How can a small helical protein grip a surface where greasy side chains lie among acids and bases? The target, an addiction module toxin of the RelE/StbE family from Enterobacterales, poses that problem on a largely helical face bordered by a short strand. A binder has to cover tryptophans and aliphatic groups while accommodating the charges around them. Every structure and binding effect here is a computed prediction, however plausible, and none is measured.

Target sequence: MRIEWSREAQEELWSIIDYIDERNPQAARRLHREIEAVVLSLPLNPLMHRLGRVDNTREIVVHPNYLIVYRIIGHIEVLSVIHAKREYP

Starting 88-residue minibinder: MSEKAKKAKEEAMAKADALEANPDLSVEEKKKQAVAIMEQFEKDVKDSMSEEGKETFLENIEIVKSGEKKGKTGLYVFFSIQFSYAAQ

Each candidate carries replacements in the binder and is compared with the reference, the best design so far.

Q: Binder D17 and E59 form salt bridges with target R29 and R7, K69 rests on target W14, and Y85 lies against target E4 while hydrogen bonding to the backbone of W5. Would D17Y, E59Y, K69N and Y85R likely compromise the binder's hold?

A: Yes, the predicted hold is far weaker, and no reliable bound arrangement emerges. Removing two acids that pair with arginines is a plausible cost, but the four effects cannot be separated.

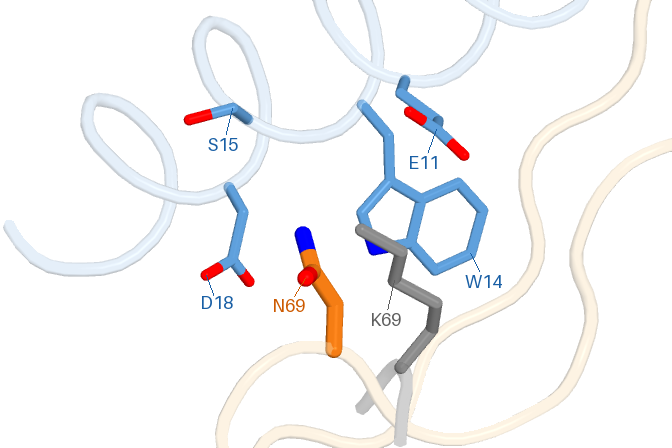
K69N near target E11, W14, S15 and D18, with the old side chain gray, the new one orange and target residues blue. Throughout, dashed lines are the polar contacts of just the one model drawn; the discussion ignores those that don't recur across predictions.

Q: On binder helix 4, T73 touches target I17 and hydrogen bonds to D21, while Y76, S80 and S84 hydrogen bond to target R29, H32 and E36, and W5, respectively. Would a variant with T73Y, Y76R, S80G and S84N bind better or worse?

A: Worse than the reference, by prediction, and its placement is uncertain. Glycine lacks the serine hydroxyl, and arginine might repel target R29, so either could contribute.

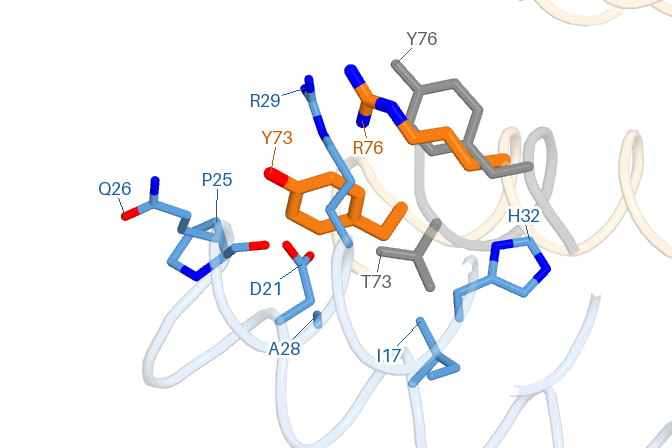
T73Y and Y76R beside target I17, D21, A28, R29 and H32.

Q: Binder S84 and Y85 both hydrogen bond to target W5, and Y85 also touches E4. Would S84E with Y85F be preferred for engaging the target?

A: No, the reference is predicted to bind better. The variant has no dependable docking position. The pair removes both hydroxyls and introduces a charge near a tryptophan, which may suit this patch poorly.

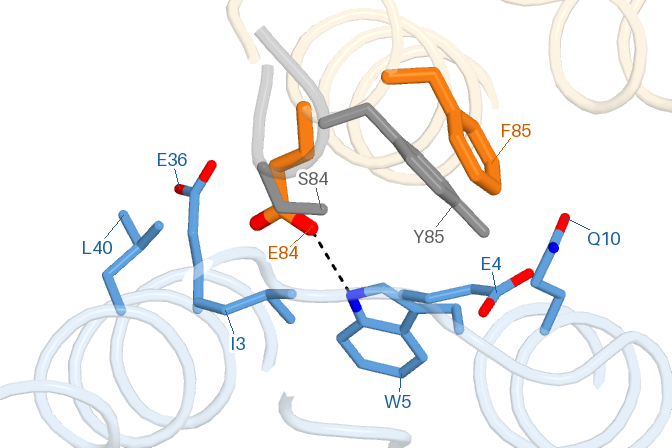
S84E and Y85F with target I3, E4, W5 and L40.

Q: Binder E52, on helix 3, sits against target E4 despite their like charges. Is E52D an upgrade?

A: No, it is a large predicted downgrade, with no trustworthy model of the complex. Aspartate keeps the charge on a shorter arm, but the contacts do not explain such a loss.

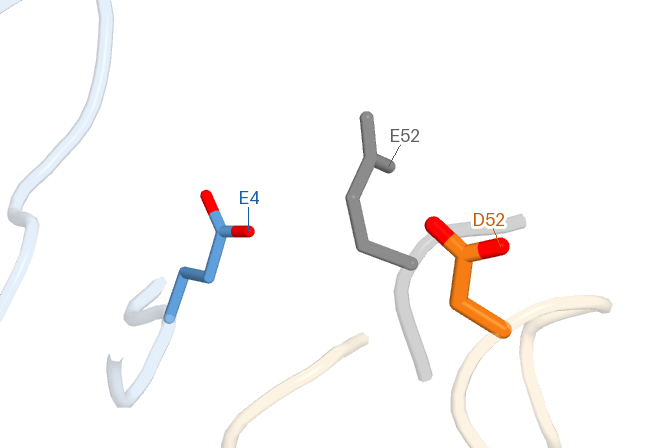
E52D next to target E4.

Q: Binder I81 nestles among target W5, Q10 and L13, and E52 adjoins target E4. Would E52L with I81F likely compromise the hold?

A: Yes, severely in the prediction, which leaves the binding geometry unresolved. Leucine removes a like charge, but a rigid phenyl ring may be too bulky for the space isoleucine fills. Neither replacement is isolated here.

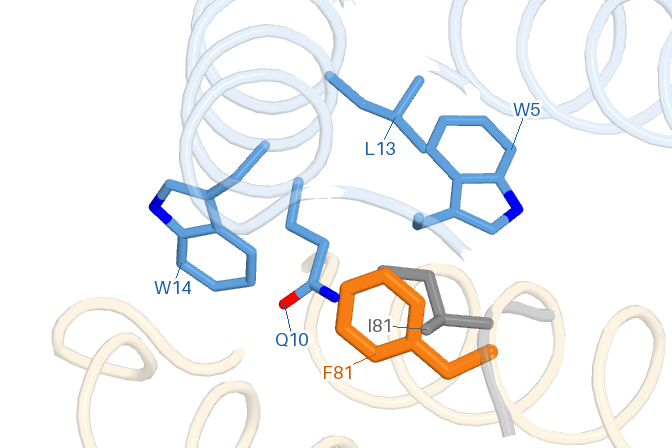
I81F among target W5, Q10, L13 and W14.

Q: Binder S80, within helix 4, hydrogen bonds to target H32 and E36. Would S80P bind better or worse?

A: Far worse than the reference, according to a model that cannot place it with assurance. Proline has neither a hydroxyl nor a backbone NH, so it probably forfeits both bonds and distorts the main contact helix.

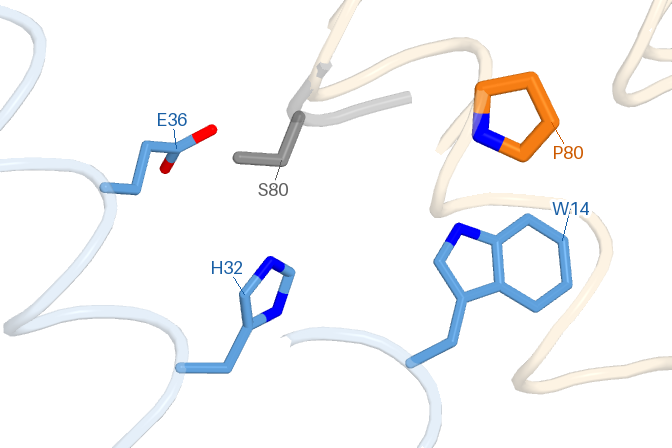
S80P laid onto the earlier design's pose, near target W14, H32 and E36.

Q: Binder T56, on helix 3, only grazes target Q10. Would T56N be preferred for engaging the target?

A: Yes, it is predicted to bind far better, and it becomes the reference. N56 hydrogen bonds to target R7 and Q10, although binder Q88 loses its bond to the target's I3 backbone. The amide reaches farther than threonine's hydroxyl and both donates and accepts hydrogen bonds, which likely explains the gain.

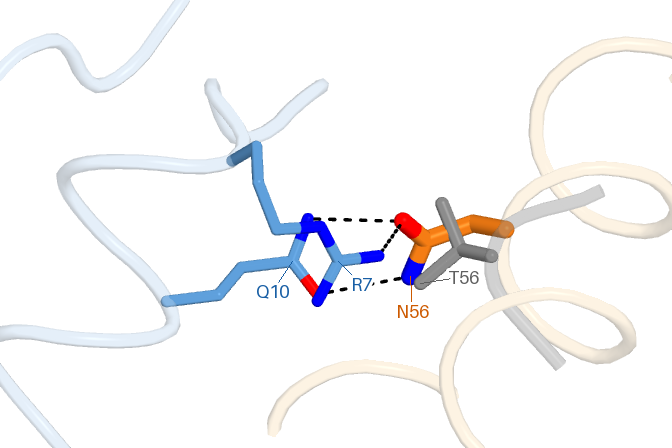
T56N facing target R7 and Q10.

Q: Binder E52, Y76 and F83 rest against target E4, R29 and L40, respectively, and Q88 brushes target M1. Is the combination of E52D, Y76L, F83Y and Q88R an upgrade?

A: No, a predicted downgrade. D52 and Y83 keep the old contacts, but L76 only skims target R29 and H32, and R88 finds no lasting partner. Losing the ring against R29 may matter, though aspartate at 52 has also fared badly alone.

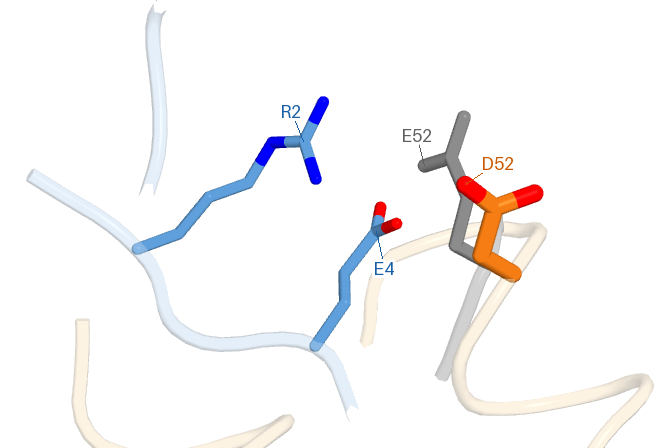
E52D with target R2 and E4.

Q: In this reference, binder T73 touches target I17, D18 and D21. Would T73Y alone likely compromise the hold?

A: Yes, the modelled hold weakens. Y73 lies against target I17, A28, R29 and H32 and hydrogen bonds to H32, but the binder shifts. Binder E20 gains a salt bridge to target R29, while K9 loses its bridge to target E36 and E52 leaves target E4. In this setting, fitting the ring seems to cost more than it returns.

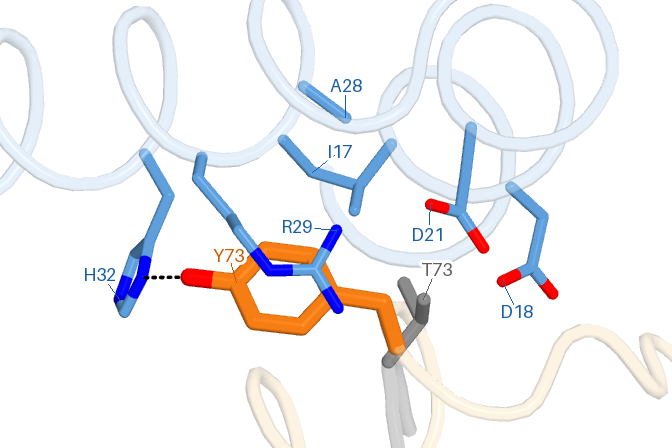
T73Y amid target I17, D18, D21, A28, R29 and H32.

Q: The backbone of binder G74 hydrogen bonds to target W14, and S84 bonds to target W5. Would G74A with S84T bind better or worse?

A: Better than the reference, by prediction, so both carry forward. T84 keeps the W5 bond and adds contact with target V39 and L40, while A74 scarcely meets W14. Binder K69 gains a salt bridge to target E11. Threonine's methyl may fill a greasy gap and alanine may steady helix 4, but the credit cannot be divided.

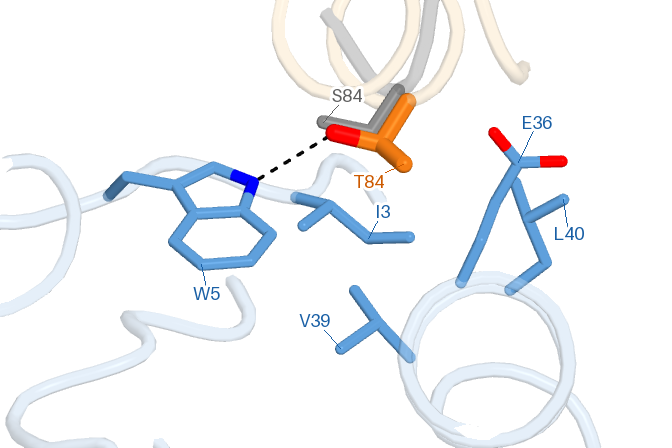
S84T beside target I3, W5, E36, V39 and L40.

Q: Binder E52 now pairs with target R2 while adjoining E4, E59 pairs with target R7, N60 hydrogen bonds to target R7 and Q10, and I81 meets target W5, Q10 and L13. Would E52A, E59D, N60H and I81F be preferred?

A: No, the reference is predicted to bind far better, and the variant's position is unsettled. The polar network around target R7 may be disrupted. I81F again accompanies a large loss, which is suggestive without being proof.

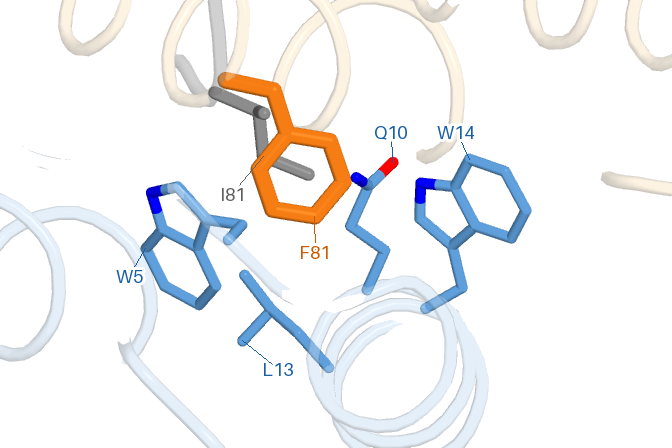
I81F with target W5, Q10, L13 and W14.

Q: Binder K9, E59 and K69 form salt bridges with target E36, R7 and E11, respectively. K69 also covers target W14, and Q88 grazes target M1 and R2. Is the set K9D, E59D, K69R and Q88E an upgrade?

A: No, a large predicted downgrade. D9 puts a negative charge beside target E36, D59 keeps its bridge, R69 switches to target D18, and E88 has no stable contact. Binder N56 also loses its bond to target R7. That loss and the repulsion are plausible causes, despite new salt bridges elsewhere.

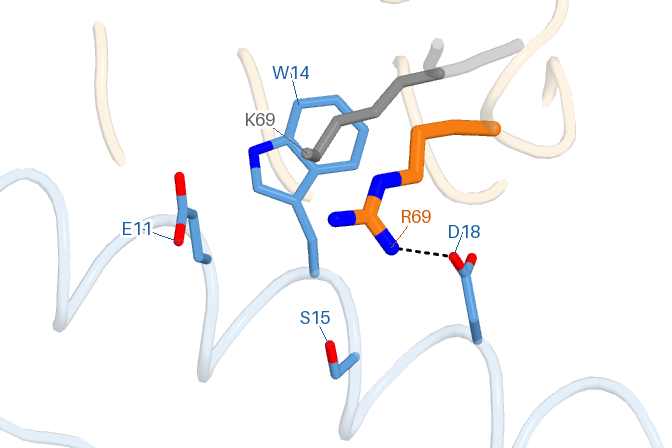
K69R near target E11, W14, S15 and D18.

Q: Binder K9 pairs with target E36, and T73 touches target I17 and D18 and hydrogen bonds to D21. Binder K31 and F79 have no regular target contact. Would K9Y, K31R, T73Y and F79L likely compromise the hold?

A: Unlikely; the hold is predicted to tighten, and all four enter the reference. Y9 leans on target E36 and hydrogen bonds to it, Y73 covers target I17, D21 and A28, and binder K72 gains a salt bridge to target D21. R31 and L79 remain out of steady contact. Since T73Y hurt on its own in an earlier reference, its surroundings may determine how the ring fits, and no single replacement earns the credit.

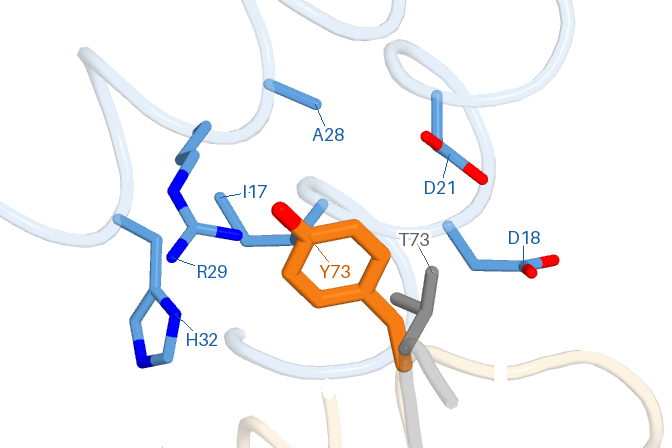
T73Y among target I17, D18, D21, A28, R29 and H32.

Q: Binder V77 rests on target L13 and W14, and the terminal Q88 on target R2 and I3. Would V77S with Q88W bind better or worse?

A: Neither; the prediction is about the same, and the reference stays. S77 retains only L13, while W88 spreads over target I3, P43 and L44 and hydrogen bonds to the L40 backbone. A gain at the tail may offset a loss at the center.

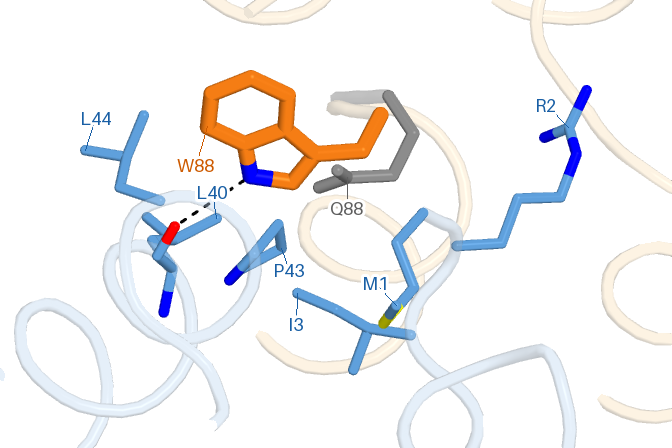
Q88W with target R2, I3, L40, P43 and L44.

Q: Binder E52 still lies against the like-charged target E4. Would E52I be preferred?

A: No; neither is predicted to bind better, so glutamate stays. I52 keeps the contact without the charge, which suggests that this repulsion costs little overall.

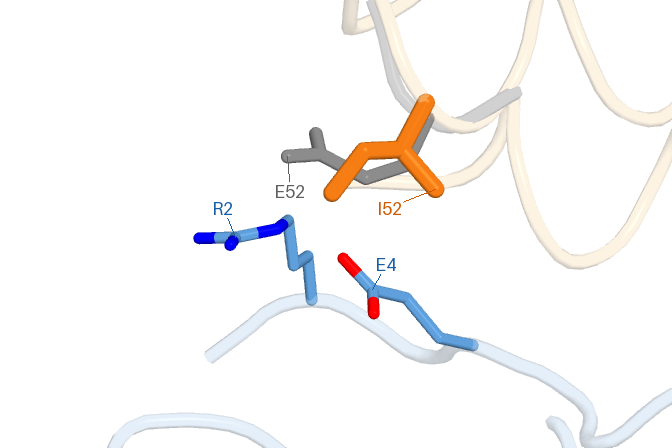
E52I beside target R2 and E4.

Q: Binder V77 touches target L13 and W14, while T84 hydrogen bonds to target W5 and meets V39 and L40. Is V77N with T84V an upgrade?

A: No, a predicted downgrade. N77 keeps its neighbors and bonds to target H32, but binder S80 loses its own bond to that histidine. V84 touches target I3, V39 and L40 but lacks the hydroxyl for W5. That missing bond, or an amide in a greasy spot, could account for the decline.

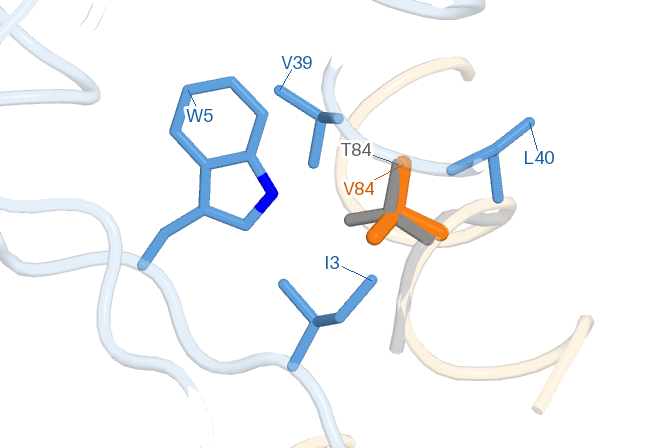
T84V near target I3, W5, V39 and L40.

The best design overall carries K9Y, K31R, T56N, T73Y, G74A, F79L and S84T. It is predicted to bind far better than the start, through a confidently modelled interface.

Final sequence: MSEKAKKAYEEAMAKADALEANPDLSVEEKRKQAVAIMEQFEKDVKDSMSEEGKENFLENIEIVKSGEKKGKYALYVFLSIQFTYAAQ

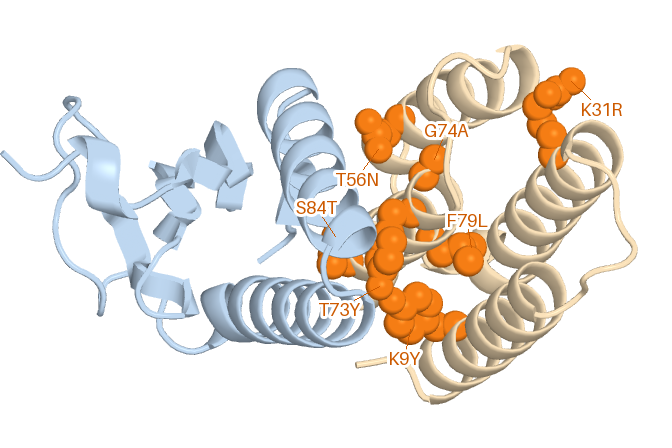
The final complex, with the target pale blue, the binder pale orange and side chains that differ from the start as orange spheres.

The predictions favor an unbroken helix 4 that mixes modest hydrophobic groups with well-placed hydroxyls. Binder V77 and I81 cover the patch around target W5, L13 and W14, and F83 meets target L40. Small hydroxyl side chains suit binder 80, facing target H32 and E36, and binder 84, where threonine reaches both target W5 and V39/L40. Binder Y85 bonds to the target's strand.

On helix 3, the clearest predicted gain is asparagine at 56, which joins N60 in bonding to target R7 and Q10. Around the rim, the favored design sets binder acids 17 and 59 against target R29 and R7, and lysines 69 and 72 against target E11 and D21. Tyrosines at binder 9 and 73 are favored only as part of a combination.

The predictions argue against proline at binder 80 and aspartate at 52, although isoleucine is tolerated at 52. With less certainty, because these came in groups, they also discourage phenylalanine at 81, an acid at 9 facing target E36, and losing the hydroxyl at 84.